User: What is the target, and where does the binder sit?

Expert: It is a RICIN domain-containing protein from Nocardiopsis, possibly just one domain of it. The site is mostly loops, with exposed hydrophobic side chains and a few charged ones.

User: Here is the target sequence: MPPLIPDGVYLISCAGADLSIDLSGGGTRPATPLIGRGPHRGDNQKWEVRNVDGVNGVNEFRLRSVLGAVYVGIGFGRRQPLEAAVQPLPMPWSIEPAGPDLFRIRNPFADQSLSLAGDTEGSRLNLPPWEDGALQKWVFEPA

And the starting design, a 64-residue minibinder: SPYDYTEEDLKDFARSYAEKKGLEDEYDEDNEDNLIDYALKYVYEYGSDAEYRRALKAVTRVLQ

Here is the predicted structure of the unmutated complex.
């Protein structure tokens, strides 16, 4: 069974706001925040989505910045919901259908779904429980 | 191991990483971000893919 998202480079945009996942300031230091920003298709909005398994229909993927070897992951600290950030080590994300051409991106180990904290420019990405919310649903556009 | 790693397992991994990299003087086991960072680095570099995935699961539990 092929993976739901073919390996490739994507702009990843929120269903509930005109915002794309953006590496804040283009920085690649550990725990650099992820934010929502109006799509401009710069490299800091481009993500290499790669299936972890490659062959078995597993819906787990690594999301690597095209700017360098940093991956969508979990930021430092314990404030709930946890913040999303890039990290130098990869983690798997389960990418699952969430409507027509829409996807949920979740931590396979917990009820933590990648979400915008708000619908305005610069809103942080965090990992609240799944609520079927428009700010938790994502469109993958080949870039 | 067929069981999830414990926090003590993560500490063992982080200490081993600090030792192998000569970072013992910089490592602060009471700083949970430092512990998690070194533990994952150890398992990523020296463990199998399955062990790394298991370490990530354990880290997720610690972060909750």
């Amino acid at each position: 069974m092929p993976p739901l998202i073919p390996d490739g480079v994507y702009l990843i945009s929120c269903a509930g706001a005109d915002l794309s996942i953006d590496l804040s300031g283009g920085g690649t230091r550990p725990a650099t925040p992820l934010i929502g920003r109006g799509p401009h298709r710069g490299d800091n909005q481009k993500w290499e989505v790669r299936n972890v398994d490659g062959v078995n229909g597993v819906n787990e993927f690594r999301l690597r910045s095209v700017l360098g070897a940093v991956y969508v992951g979990i930021g430092f600290g314990r404030r709930q919901p946890l913040e999303a950030a890039v990290q130098p080590l990869p983690m798997p994300w389960s990418i699952e259908p969430a409507g027509p051409d829409l996807f949920r991106i979740r931590n396979p180990f917990a009820d933590q779904s990648l979400s915008l904290a708000g619908d305005t420019e610069g809103s942080r990405l965090n990992l609240p429980p799944w609520e079927d919310g428009a700010l938790q649903k994502w469109v993958f556009e080949p870039a | 191991s067929p069981y999830d790693y414990t926090e003590e397992d993560l500490k063992d991994f982080a200490r081993s990483y600090a030792e192998k990299k000569g970072l013992e003087d910089e490592y602060d086991e009471d700083n949970e971000d430092n512990l998690i960072d070194y533990a994952l680095k150890y398992v990523y570099e020296y463990g199998s893919d399955a062990e790394y995935r298991r370490a990530l699961k354990a880290v997720t539990r610690v972060l909750q």

How do they meet?

Expert: The binder's second and third helices lie against the target's Phe76, Arg78, Leu89 to Pro92 and Phe109. All structures and effects on binding here are computed, so they are plausible estimates rather than measurements.

User: The first candidate is Lys41Glu + Tyr44Arg + Tyr52Phe. All three original residues touch target Leu89, both tyrosines touch Pro90, and Tyr52 hydrogen-bonds to its backbone. What happens?

Expert: It is expected to be a much weaker binder. The pose shifts, and none of the new residues holds a steady contact. Altered charges beside a hydrophobic patch and the missing hydroxyl could each contribute.

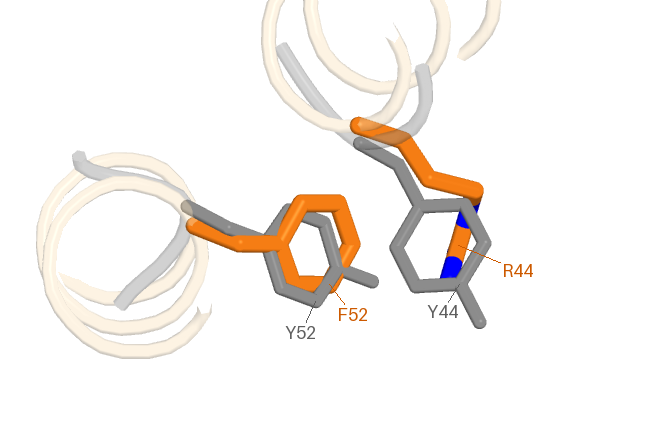
Tyr52Phe and Tyr44Arg, with the old binder laid onto the new pose; close-ups show old side chains gray, new ones orange and target residues blue, though none is near enough here. Throughout, dashed lines are the polar contacts of just the one model drawn; the text follows the consensus of the predictions, so the two can differ.

User: What about Lys41His + Thr60Val? Lys41 rests on target Leu89, while Thr60 hydrogen-bonds to target Asn107 and touches Phe109.

Expert: The pair is predicted to strengthen binding and becomes the working design. His41 keeps the Leu89 contact, and Val60 packs against Asn107 and Phe109 without the hydrogen bond. A nonpolar side chain may suit that aromatic neighbor, but the credit cannot be divided.

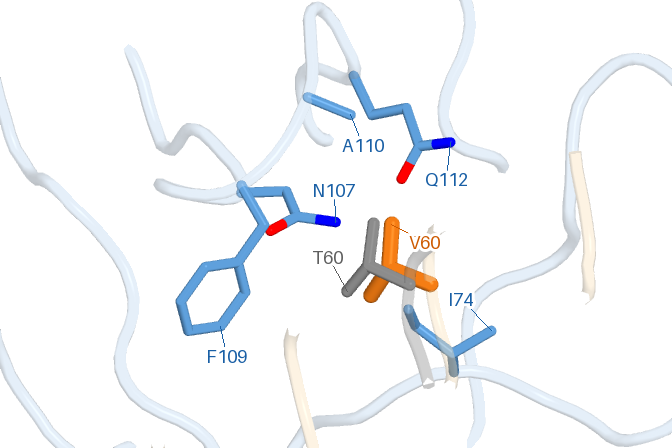
Thr60Val among target Asn107, Phe109 and Gln112.

User: Next is Glu32Pro + Tyr52Arg. Glu32 forms a salt bridge with target Arg78, and Tyr52 holds target Pro90.

Expert: This scores far below the working design, with no reliable placement on the target. Losing either the charge pair or the aromatic ring might be responsible.

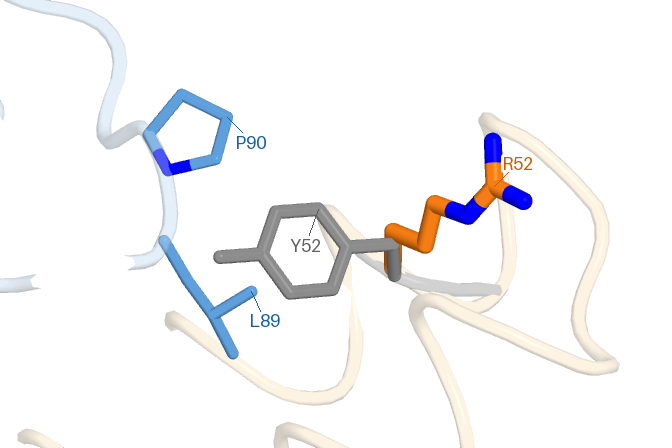
Tyr52Arg laid onto the earlier pose, beside target Leu89 and Pro90.

User: And Lys57Arg, where the lysine lies against target Phe109?

Expert: It is predicted to be tolerated, with no clear gain, so Lys57 stays. Arginine makes the same contact, probably because either long, positive side chain can lie along the ring.

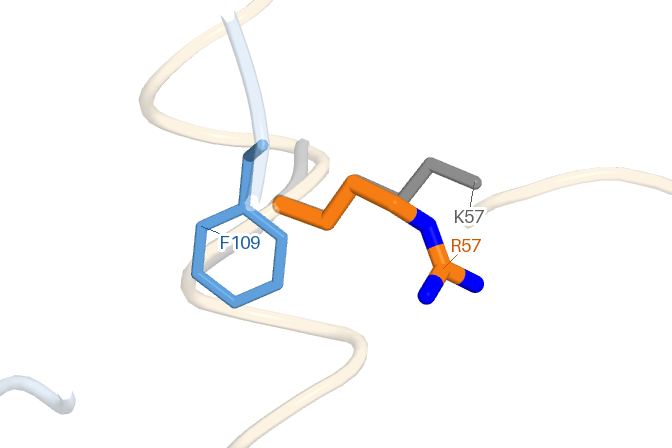
Lys57Arg next to target Phe109.

User: How does Tyr44Phe + Arg53Met fare? Tyr44 covers target Leu89 and Pro90; Arg53 pairs with target Glu60 and touches Phe109.

Expert: The combination is predicted to be very damaging. Phe44 keeps both contacts, whereas Met53 gives up Glu60 and Phe109 for target Pro92. That points toward the loss of arginine, although the tyrosine hydroxyl may matter too.

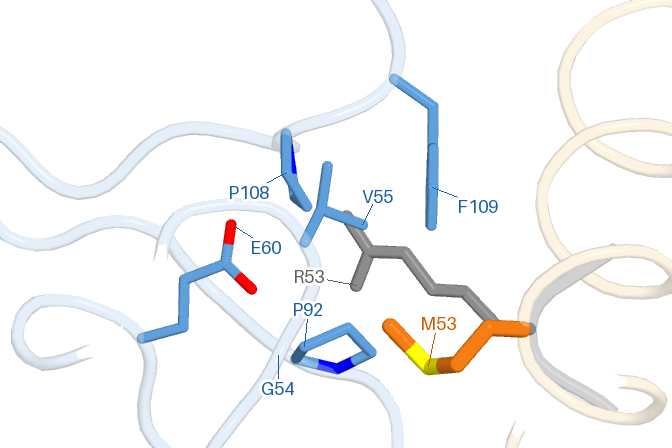
Arg53Met with target Glu60, Pro92 and Phe109.

User: Take Glu32Asp + Lys57Asn, at the residues touching target Arg78 and Phe109, respectively.

Expert: Binding is predicted to weaken greatly. Asp32 retains the salt bridge but not the packing against Arg78, and Asn57 still touches Phe109. Elsewhere, binder Tyr52 stops packing on target Pro90, and binder Val60 leaves Phe109. The shorter side chains may seat the binder less well.

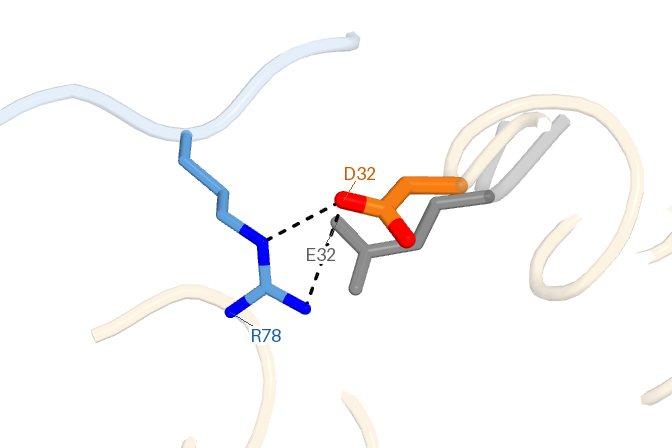
Glu32Asp facing target Arg78.

User: What does Arg53Lys do to the residue that meets target Glu60 and Phe109?

Expert: It scores below the working design. Lysine keeps both interactions, yet packing is lost between binder Glu32, Tyr52 and Val60 and target Arg78, Pro90 and Phe109, respectively. Arginine's broad, flat tip seems to offer something beyond charge.

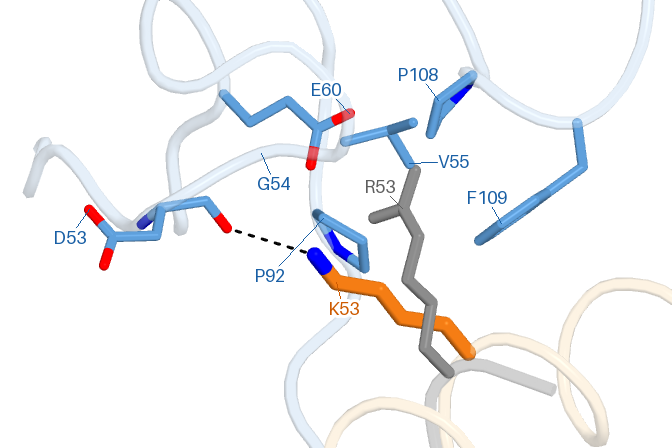
Arg53Lys near target Glu60 and Phe109.

User: Now Asp33Tyr + Tyr52Asn + Leu56Met. Asp33 touches target Phe76 and hydrogen-bonds to the Gly77 backbone, Tyr52 holds target Pro90, and Leu56 contacts target Pro92 and Phe109.

Expert: A much weaker binder is expected, and its position is uncertain. With three interface residues altered together, the cause is unresolved.

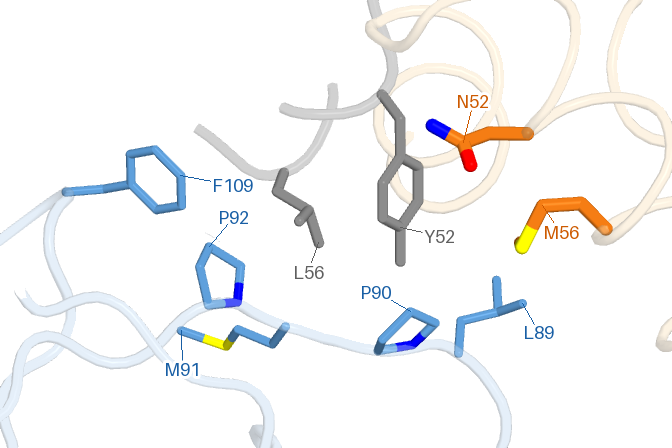
Leu56Met and Tyr52Asn laid onto the earlier pose, by target Leu89 to Pro92 and Phe109.

User: What about Leu40Ile + Leu56Glu? Leu40 only grazes target Leu89, and Leu56 sits against target Pro92 and Phe109.

Expert: These changes are predicted to be very harmful, leaving no dependable pose. Burying a carboxylate against nonpolar rings is probably costly, though isoleucine may also fit poorly.

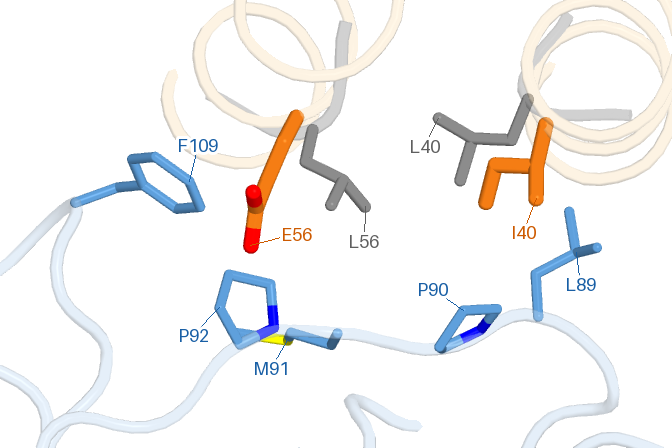
Leu56Glu and Leu40Ile laid onto the earlier pose, near target Leu89, Pro92 and Phe109.

User: And His41Arg, at the contact with target Leu89?

Expert: It scores about level with the working design, which keeps His41. Arginine also rests on Leu89, suggesting some freedom in side-chain shape here.

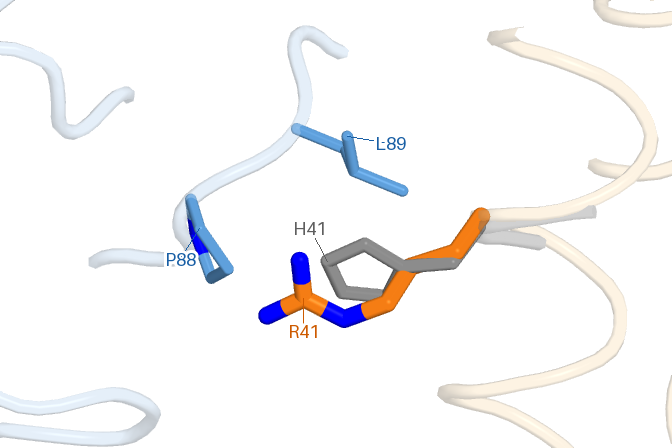
His41Arg alongside target Pro88 and Leu89.

User: Consider Asp33Gln. The aspartate touches target Phe76 and bonds to the Gly77 backbone.

Expert: This is predicted to weaken binding. Gln33 only brushes target Gly75, Phe76 and Gln87. Binder Ile36 and Val59 gain contact with Phe76, but at target Arg78, binder Glu32 loses its packing and binder Val62 its backbone hydrogen bond. The longer side chain may unsettle the fit along this loop.

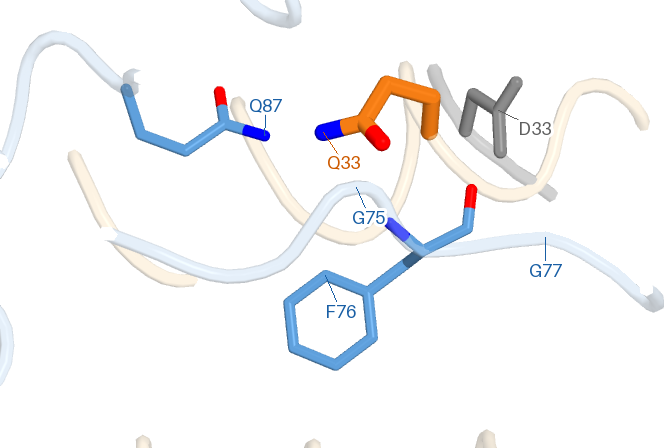
Asp33Gln with target Gly75, Phe76, Gly77 and Gln87.

User: In the working design, Ile36 has no steady target contact. What does Ile36Leu do?

Expert: It is predicted to be advantageous and is carried forward. Leu36 reaches target Phe76, as do binder Leu40, Val59 and Leu63, while binder Asp33 loses its hydrogen bond to target Gly77. Leucine branches farther from the backbone, which apparently helps form a hydrophobic pocket around the ring.

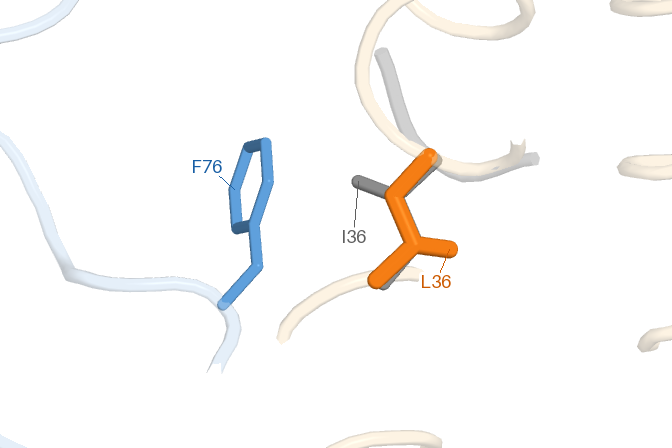
Ile36Leu beside target Phe76.

User: Next comes Asp33Pro + Asp37Ala + Asp49Lys. Asp33 touches target Phe76, Asp37 skims Phe76 and Pro88, and Asp49 has no steady partner.

Expert: This candidate is expected to be a stronger binder and becomes the working design. Pro33 and Ala37 both pack against Phe76, and Lys49 forms a salt bridge with target Asp53. Clearing negative charges from around the ring plausibly helps, though no change is isolated.

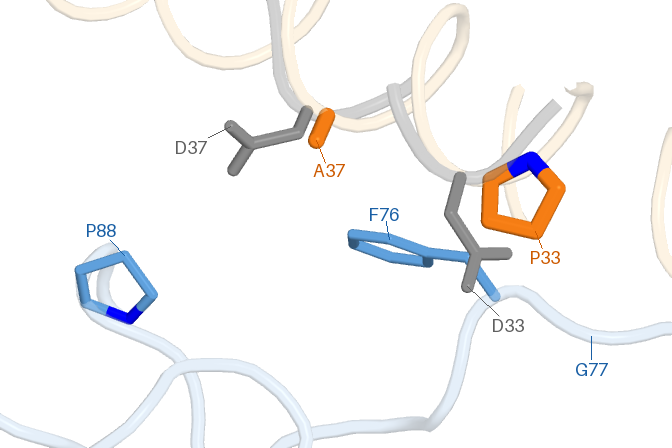
Asp33Pro and Asp37Ala around target Phe76, Gly77 and Pro88.

User: How about Lys57Trp + Leu63Trp? Lys57 touches target Phe109, and Leu63 touches target Phe76 and Leu82.

Expert: They are predicted to be highly damaging. Trp57 adds target Ala110, and Trp63 adds target Ile74, Arg78 and a backbone hydrogen bond to Gln80. However, binder Tyr52, Val59 and Val60 lose their packing on target Pro90, Phe76 and Phe109, respectively. The bulky rings may prop the surfaces apart.

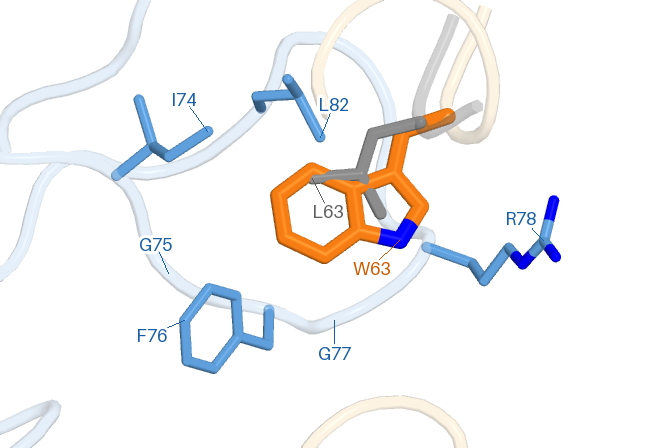
Leu63Trp among target Ile74, Phe76, Arg78 and Leu82.

User: And Lys49Arg, where lysine pairs with target Asp53?

Expert: It is predicted to be harmless but no better, so Lys49 remains. Arg49 has no steady contact, which suggests that this salt bridge contributes little.

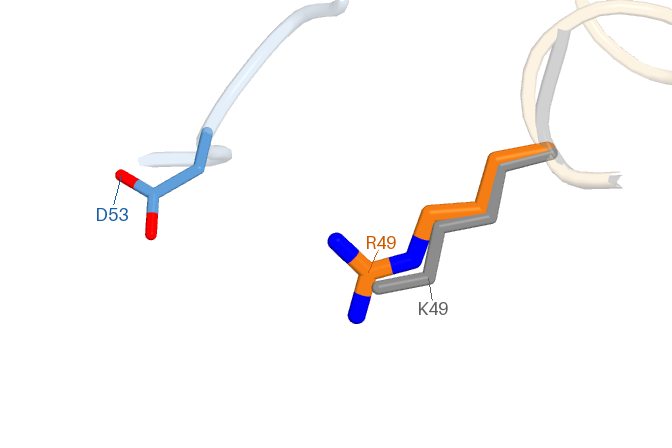
Lys49Arg and target Asp53.

User: What of Leu40Lys + Leu56Ile + Lys57Ser? Leu40 touches target Phe76, Leu56 touches target Pro92, and both Leu56 and Lys57 meet target Phe109.

Expert: The candidate scores far below the working design and cannot be placed with confidence. A charge in the pocket for Phe76 and poorer coverage of Phe109 are both possible causes.

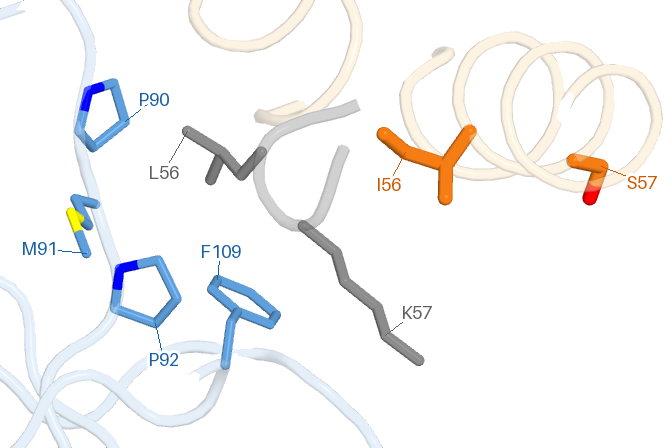
Leu56Ile and Lys57Ser laid onto the earlier pose, by target Pro92 and Phe109.

User: What if Leu40Trp alone replaces the leucine against target Phe76?

Expert: That is predicted to weaken binding sharply, and no convincing pose emerges. Tryptophan is hydrophobic but probably too large for the space.

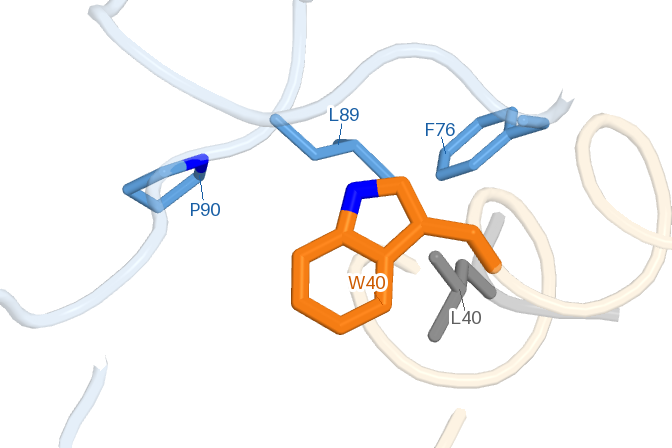
Leu40Trp laid onto the earlier pose, with target Phe76, Leu89 and Pro90.

User: And Leu56Tyr + Val62Ala? Leu56 contacts target Pro92 and Phe109, while Val62's backbone hydrogen-bonds to target Arg78.

Expert: The pair is predicted to be very harmful, again with an uncertain pose. Alanine could make the same backbone bond, so crowding by tyrosine seems likelier, though that is unproven.

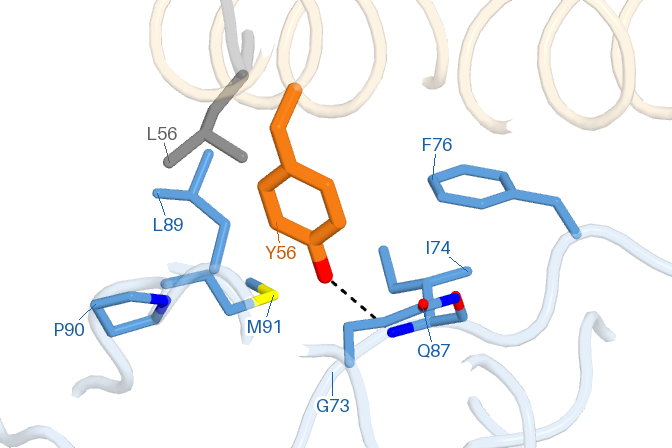
Leu56Tyr near target Phe76, Leu89, Pro90 and Met91.

User: Which design is best overall?

Expert: The one carrying Asp33Pro + Ile36Leu + Asp37Ala + Lys41His + Asp49Lys + Thr60Val. It is expected to be a much stronger binder than the start, and its predicted interface is confident.

Its sequence is: SPYDYTEEDLKDFARSYAEKKGLEDEYDEDNEPNLLAYALHYVYEYGSKAEYRRALKAVVRVLQ

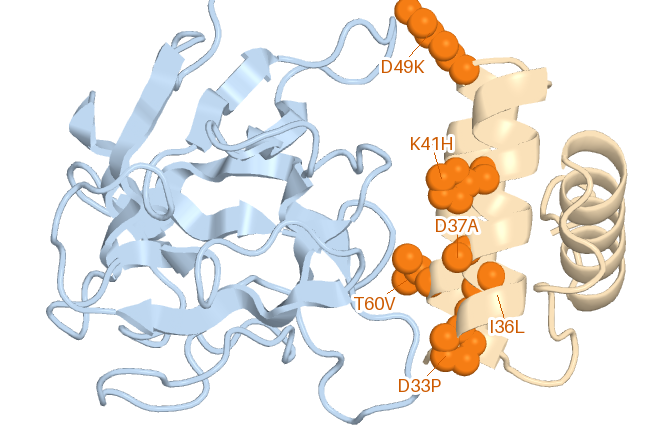
The final complex, with the target pale blue, the binder pale orange and side chains that differ from the start as orange spheres.

User: So what does this target want from a binder?

Expert: The predictions favor small to medium nonpolar side chains around target Phe76, supplied by binder Pro33, Leu36, Ala37, Leu40, Val59 and Leu63. Target Leu89 and Pro90 are covered by binder Tyr44 and Tyr52, with histidine or arginine at binder position 41. Against target Phe109, the favored binder residues are Leu56, Val60 and lysine or arginine at 57. Binder Arg53, preferred over lysine, pairs with target Glu60, and binder Glu32 with target Arg78. Position 49 accepts lysine or arginine.

The predictions disfavor tryptophan at binder position 40 and glutamine at 33. Every candidate replacing Glu32, Tyr44, Tyr52 or Leu56 also fares far worse, though always with other changes present. Overall, they favor a close fit over added bulk, and keeping the binder's acidic groups away from the hydrophobic patches.